The nanobody in this series covers a patch of antibiotic biosynthesis monooxygenase where a helical stretch lies beside a beta strand. The surface mixes nonpolar side chains, including cysteine, phenylalanine and valine, with polar and charged ones. All structures and binding changes here are computed from modelled interfaces rather than measured.

Target sequence: MSKKLYCIAEFAPKAGREQELFELLMSLEPLTLREDGCVRYRVTRQVKHQQAPTLSKFSIVFNEEWASIEAFEEHCKQPYIAEFFKKYVETPETALTDDCNVRVFSDQI

Starting nanobody: QLQLVESGGGLVQAGGSMRLSCAASRNIFLSQMGWHRQAPGKQRELVAKIYISKIDYADSVKGRFTISRDNTKNTVYLQMNSLKVEDTAVYYCAAFTDDPEDTYWGQGTQVTVSS

Structure prediction before any mutation:
Amino acid sequence: MSKKLYCIAEFAPKAGREQELFELLMSLEPLTLREDGCVRYRVTRQVKHQQAPTLSKFSIVFNEEWASIEAFEEHCKQPYIAEFFKKYVETPETALTDDCNVRVFSDQI
Amino acid sequence: QLQLVESGGGLVQAGGSMRLSCAASRNIFLSQMGWHRQAPGKQRELVAKIYISKIDYADSVKGRFTISRDNTKNTVYLQMNSLKVEDTAVYYCAAFTDDPEDTYWGQGTQVTVSS
Repeated sequence: MSKKLYCIAEFAPKAGREQELFELLMSLEPLTLREDGCVRYRVTRQVKHQQAPTLSKFSIVFNEEWASIEAFEEHCKQPYIAEFFKKYVETPETALTDDCNVRVFSDQI
Repeated sequence: QLQLVESGGGLVQAGGSMRLSCAASRNIFLSQMGWHRQAPGKQRELVAKIYISKIDYADSVKGRFTISRDNTKNTVYLQMNSLKVEDTAVYYCAAFTDDPEDTYWGQGTQVTVSS
């Protein structure tokens, strides 16, 4: 039985570019949700709240659930994902981000 | 299991340039990749590393070496310019995490810089 994978992809937008980055990341949702093994794929924005006083520079986060590690790995091979990262994360002239991290978690041992 | 194969090494005159390639057997997009080198009688040292958009270089190579990757080819590159005799070493490609036991190494490629 394949082990479910939770993925947190976090983005630190360049100053003044948060809304633009958020909208571009939202545009990936319909494409990724059609992939085999994609359980959830939702971009969110950090909210200020008295019970969550510590703010992160990573104000935009993808909340992802994949049915298996293999499904997550296949997602990472998709040309549209690689093209997005190349343009908006990796290429200084077009990047909308100052920093990006990807972390994975499982609720199974 | 991830396999890494280096190529592009050889003999070059000081002041010259050389490009190393590291082909990975699977997707390396979200992997932390690096180039290390080991000169005779010395310890292996990190030369350059890349993770998504984060790039770091050893002080001895800053401004002369450039790490890059092509995710569509699962390949990492090291462009070495203004080569010095001190750059002579076996260069190893690596995929690694903060856990040292979770490191995959290539076989290495020899770079020899002659004066």

Residues are numbered sequentially along each chain, without an antibody numbering scheme. At the start, the binder's CDR1 loop lies mainly against the helical part, around target Cys76 and Phe85, while CDR2 runs along target strand residues Asp99 to Val102. Each design is made from the best one so far, called the working design, and compared with it.

What does L30Y do in CDR1, where the binder's leucine rests against target Cys76 and Val102?

Prediction: The design ranks lower, and the starting sequence stays in place. No reliable bound arrangement emerges, so any explanation is tentative, but tyrosine's hydroxyl may be poorly suited to these nonpolar neighbors.

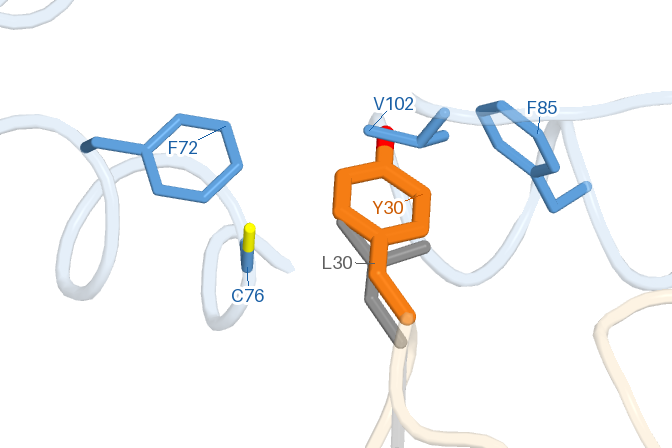
L30Y is shown with the old side chain in gray, the new one in orange, and target Phe72, Cys76, Phe85 and Val102 in blue. In every panel, a dashed line is a polar contact in that particular model; the description keeps to bonds found in a majority of the models.

In CDR2, binder Ile52 sits against target Phe85 and Cys100. How does I52F fare?

Prediction: The ranking is essentially unchanged, and Ile52 stays. The ring keeps both partners and adds target Val89 and Val102. Elsewhere, binder Phe29 reaches target Ala82, and binder Tyr51 touches and hydrogen-bonds to target Asn101. However, binder Lys54 loses its salt bridge to target Asp99 and its hydrogen bond to Asn101, so gains and losses may cancel.

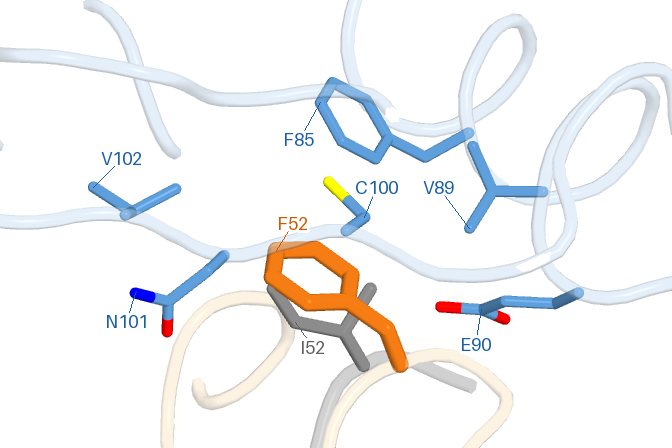
I52F is shown with target Phe85, Val89, Cys100 and Val102.

Binder Phe29, in CDR1, contacts Cys76, Ile81 and Phe85 on the target's helical face. What happens with F29M?

Prediction: Predicted binding is stronger, and this becomes the working design. Methionine keeps target Cys76 and Phe85 and touches Ala82 in place of Ile81. A slimmer, flexible nonpolar chain may settle against this surface more easily than a rigid ring.

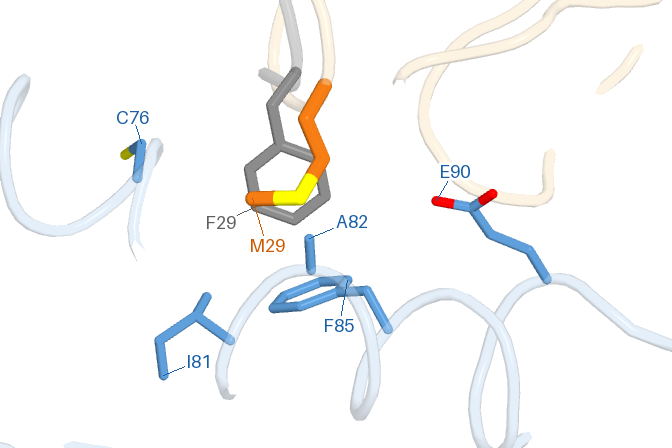
F29M is shown with target Cys76, Ile81, Ala82 and Phe85.

Nearby in CDR1, binder Asn27 only grazes target Cys76 and Lys77. What is the effect of N27I?

Prediction: The mutation is computed to be unfavorable and is dropped. Isoleucine lies more fully against the same residues, so the contacts do not explain the decline. A small polar side chain may simply suit this spot beside a lysine better.

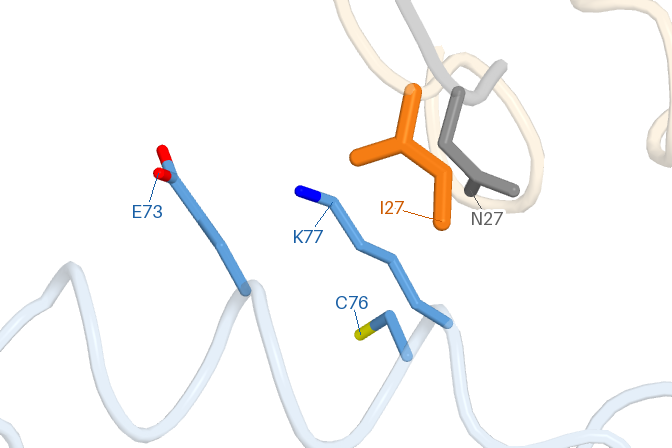
N27I appears beside target Glu73, Cys76 and Lys77.

How does M29K turn out, replacing the binder methionine that touches target Cys76, Ala82 and Phe85?

Prediction: The design ranks far worse, so Met29 remains. The model cannot place this binder with confidence. Lysine is long and flexible like methionine, which suggests that the trouble is its charge, costly to strip of water among nonpolar groups.

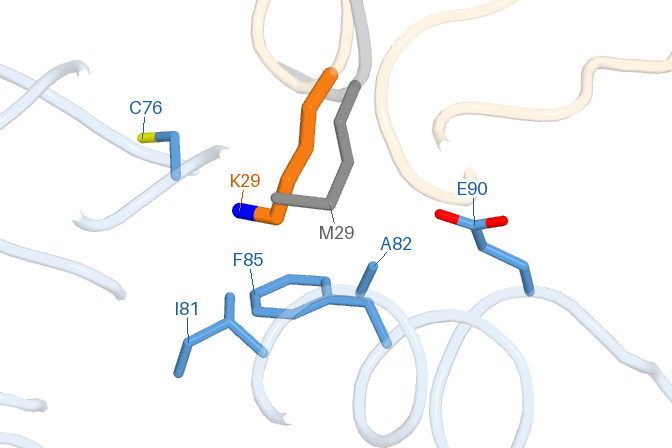
M29K is drawn with target Cys76, Ala82, Phe85 and Glu90.

Binder Tyr51, in CDR2, hydrogen-bonds to the backbone of target Val102. What follows from Y51S?

Prediction: Predicted binding is much weaker, and the tyrosine is kept. There is no dependable bound structure to inspect. Serine also carries a hydroxyl, but probably holds it too close to its own backbone to reach the target strand.

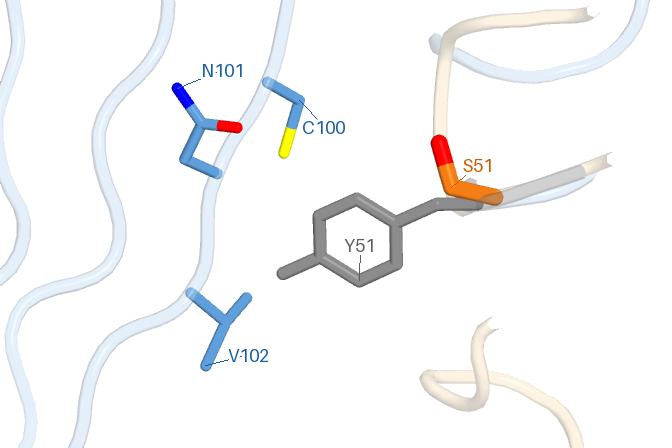
Y51S is shown with target Cys100, Asn101 and Val102.

In the working design, CDR2 residue Lys54 lies against target Asp99 and forms a salt bridge with it, while hydrogen-bonding to target Asn101 and the Cys100 backbone. Where does K54I rank?

Prediction: It ranks far lower, with no convincing placement on the target, and Lys54 stays. An isoleucine side chain offers neither charge nor hydrogen bonds, so it likely leaves the target's aspartate without a partner.

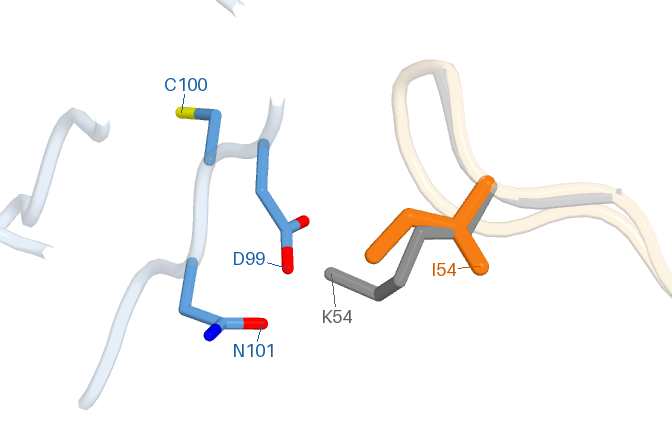
K54I is laid onto the earlier design's pose, with target Asp99, Cys100 and Asn101.

What happens when M29Y and Y51H are combined? Binder Met29 touches target Cys76, Ala82 and Phe85, and binder Tyr51 bonds to the target's Val102 backbone.

Prediction: The pair is predicted to impair binding severely, and neither mutation is kept. The bound arrangement is uncertain, and the blame cannot be divided. Tyrosine may be too bulky at position 29, while histidine may be too short to reproduce the bond made from position 51.

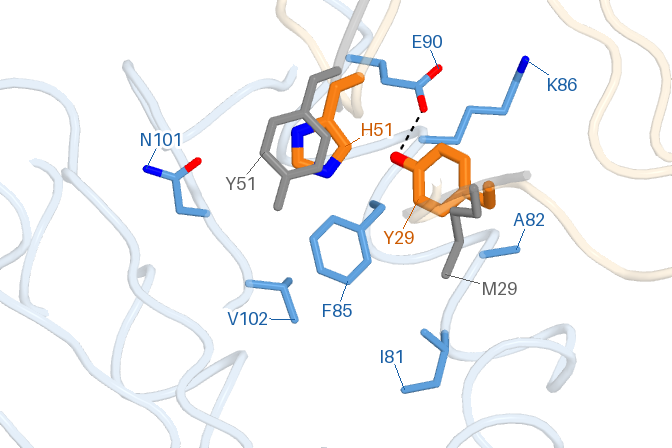
M29Y and Y51H are shown with target Ala82, Phe85, Asn101 and Val102.

Binder Met29 contacts target Cys76, Ala82 and Phe85, and its neighbor Leu30 now meets target Cys76, Phe85 and Val102. How do M29L and L30F fare together?

Prediction: The design ranks higher, and both mutations enter the working design. Leu29 brushes lightly against target Cys76, Ile81, Ala82, Phe85 and Glu90. Phe30 keeps the partners of the leucine it replaces, and binder Asn27 settles against target Cys76. The ring may fill the nonpolar space more completely without bringing tyrosine's hydroxyl, although neither mutation can be credited alone.

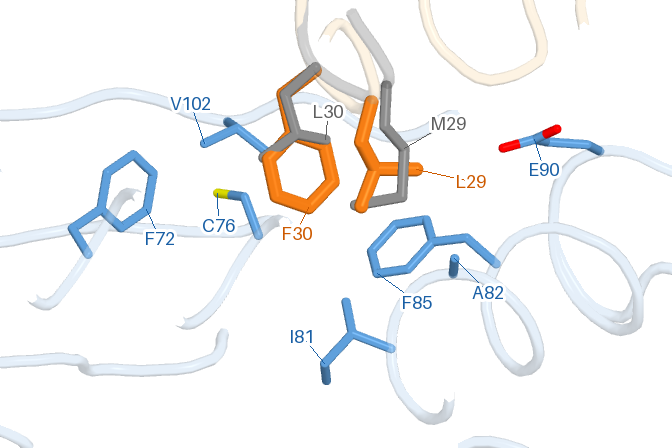
M29L and L30F appear with target Phe72, Cys76, Ile81, Phe85 and Val102.

What about F30D with S53D? Binder Phe30 lies against target Cys76, Phe85 and Val102, and Ser53 in CDR2 touches target Val89.

Prediction: This combination is computed to be highly unfavorable and is set aside. It yields no trustworthy complex. Both aspartates put negative charge opposite nonpolar residues, on a surface that also carries acidic groups, so either or both could be responsible.

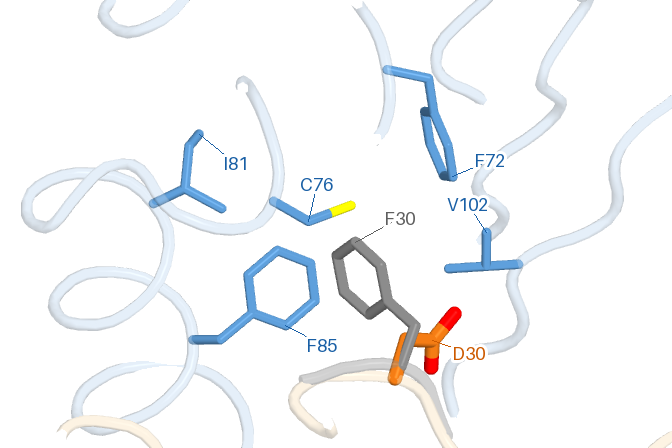
F30D is laid onto the earlier design's pose, with target Phe72, Cys76, Ile81, Phe85 and Val102.

How does Y51W compare, exchanging the binder tyrosine that bonds to the target's Val102 backbone for a larger aromatic residue?

Prediction: It ranks worse, and Tyr51 is retained. Tryptophan lies along target Cys100, Asn101 and Val102 but makes no backbone hydrogen bond. Binder Ile52 gains contact with target Val89, while binder Asn27 loses its packing against target Cys76. The broader ring apparently does not make up for the missing bond.

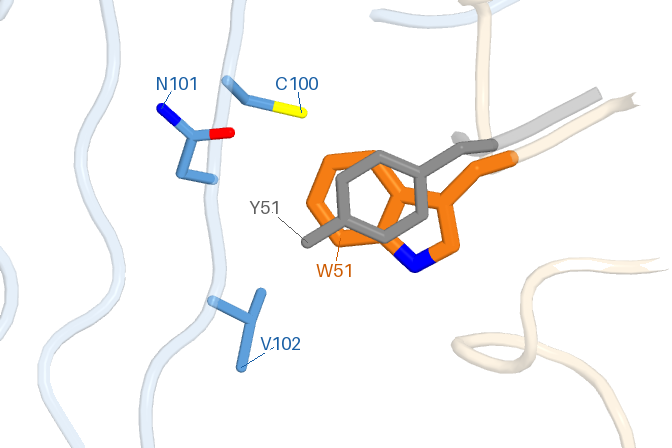
Y51W is drawn beside target Cys100, Asn101 and Val102.

Binder Asn27 rests on target Cys76 and Lys77, while binder Leu29 skims target Cys76, Ile81, Ala82, Phe85 and Glu90. What do N27S and L29I do together?

Prediction: Predicted binding is about the same, so the working design is unchanged. Ser27 touches target Cys76 and hydrogen-bonds to its backbone, and Ile29 sits against target Cys76, Ile81, Ala82 and Phe85. Each mutation preserves the character of its position, polar at 27 and aliphatic at 29, which may explain the tolerance, though opposing effects could also cancel.

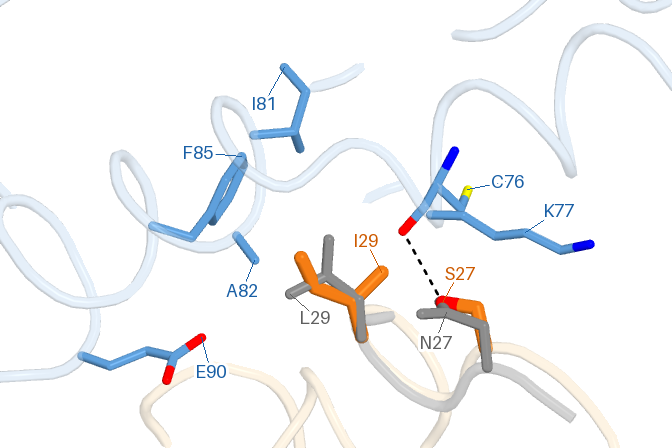
N27S and L29I are shown with target Cys76, Lys77, Ile81, Ala82 and Phe85.

Binder Lys54 forms a salt bridge with target Asp99 and a hydrogen bond with target Asn101. What is the effect of K54R?

Prediction: The mutation is predicted to improve binding and joins the working design. Arginine keeps the salt bridge, and the hydrogen bond to target Asn101 now comes from binder Tyr51. Arginine's broad charged tip may pair better with the aspartate while leaving the tyrosine room to engage the strand.

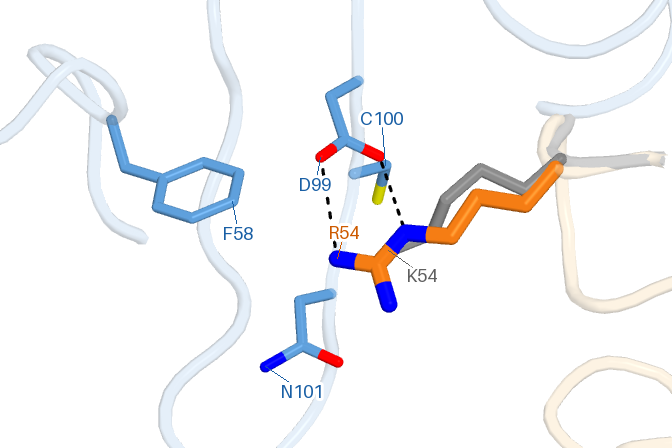
K54R appears with target Phe58, Asp99, Cys100 and Asn101.

Binder Tyr51 now lies against target Asn101 and hydrogen-bonds to both that residue and the Val102 backbone. How does Y51I fare?

Prediction: Predicted binding is far weaker, and the mutation is discarded. Isoleucine makes no consistent contact with the target. The short, branched side chain probably cannot span the gap, and it has no polar group with which to replace the bonds.

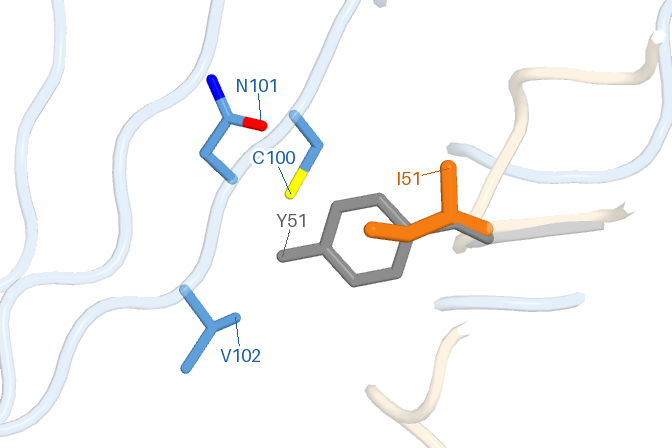
Y51I is shown with target Cys100, Asn101 and Val102.

What results from pairing L29F with Y51F? Binder Leu29 currently touches target Cys76 and Phe85, and binder Tyr51 engages target Asn101 and the Val102 backbone.

Prediction: The design ranks much lower, and neither mutation carries forward. Phe29 contacts target Ala82 and Phe85, but both it and binder Asn27 lose their packing against target Cys76. Phe51 makes only glancing contact with target Cys100, Asn101 and Val102. Losing the hydroxyl is a plausible cause, but phenylalanine also ranks below methionine at position 29, so both mutations may contribute.

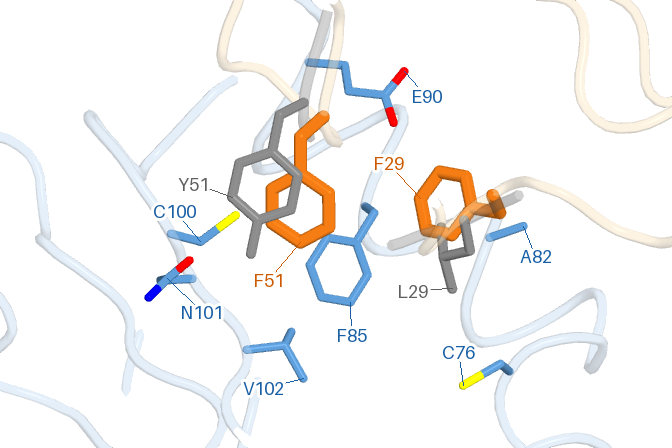
L29F and Y51F are drawn with target Cys76, Ala82, Phe85, Asn101 and Val102.

Binder Ser53 sits against target Val89. Where does S53I rank?

Prediction: It ranks lower, leaving Ser53 in place. Isoleucine brushes target Val89, Thr97, Asp98, Asp99 and Cys100 without settling firmly on any of them. A larger nonpolar group may fit awkwardly so near the acidic end of the strand.

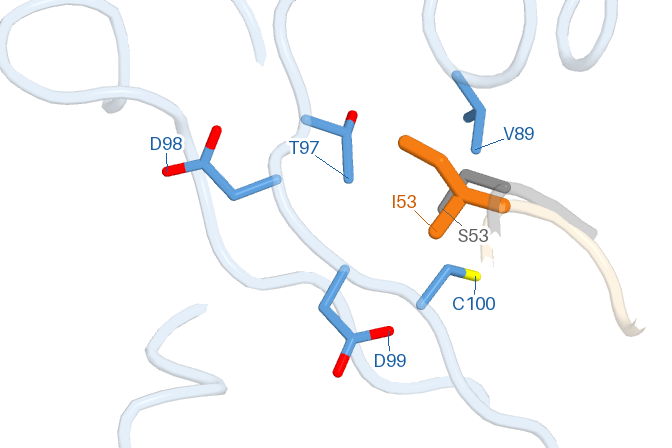
S53I is shown with target Val89, Thr97, Asp98, Asp99 and Cys100.

What does I52R do, replacing the binder isoleucine that meets target Phe85 and Cys100?

Prediction: The mutation is computed to be strongly unfavorable, and Ile52 stays. The model finds no reliable way to seat this binder. Since isoleucine and phenylalanine perform similarly here, the likely problem is putting a charge into a nonpolar contact.

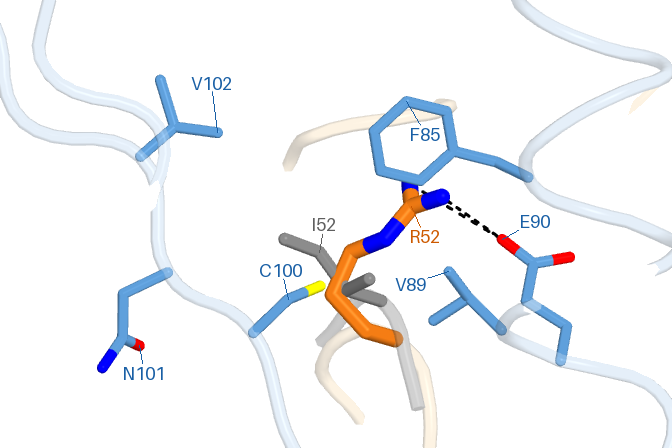
I52R appears with target Phe85, Val89, Glu90 and Cys100.

The best design overall is the one produced by K54R. It differs from the start by F29L, L30F and K54R and ranks far higher, with moderate confidence in its predicted interface.

Final nanobody: QLQLVESGGGLVQAGGSMRLSCAASRNILFSQMGWHRQAPGKQRELVAKIYISRIDYADSVKGRFTISRDNTKNTVYLQMNSLKVEDTAVYYCAAFTDDPEDTYWGQGTQVTVSS

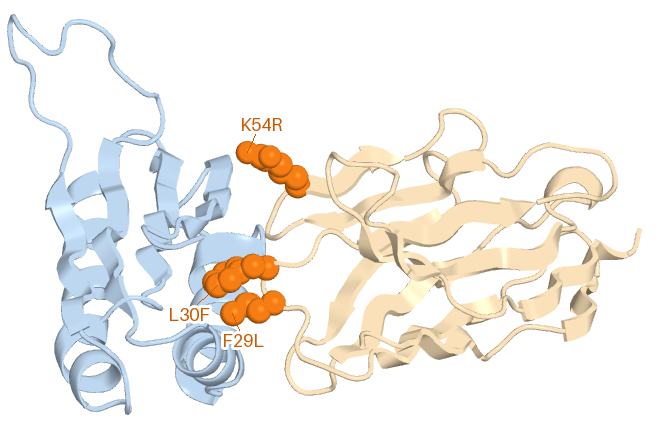
The whole final complex is shown with the target in pale blue, the binder in pale orange, and side chains that differ from the start as orange spheres.

Against this target, the predictions favor a nonpolar center built from binder positions 29, 30 and 52, covering target Cys76, Phe85, Cys100 and Val102. The best combination has leucine at 29 beside phenylalanine at 30, with isoleucine at 52, where phenylalanine is also tolerated.

Along the target strand, they favor specific polar partners. Binder Tyr51 hydrogen-bonds to target Asn101 and the Val102 backbone, and every design that replaces it ranks lower. Binder position 54 does best with a positive charge facing target Asp99, with arginine ahead of lysine. Small polar residues suit binder positions 27 and 53: in the final model, Asn27 bonds to the target's Cys76 backbone and Ser53 touches target Val89. The binder's framework also meets target Glu90, through a salt bridge from Arg69 and a hydrogen bond from Asn71, though no mutation tests these.

The predictions argue against charged side chains in the nonpolar center, tyrosine at binder position 30, and isoleucine at 27, 53 or 54. They favor refining the shape of the nonpolar contacts while keeping the tyrosine's hydrogen bonds and the salt bridge to the strand intact.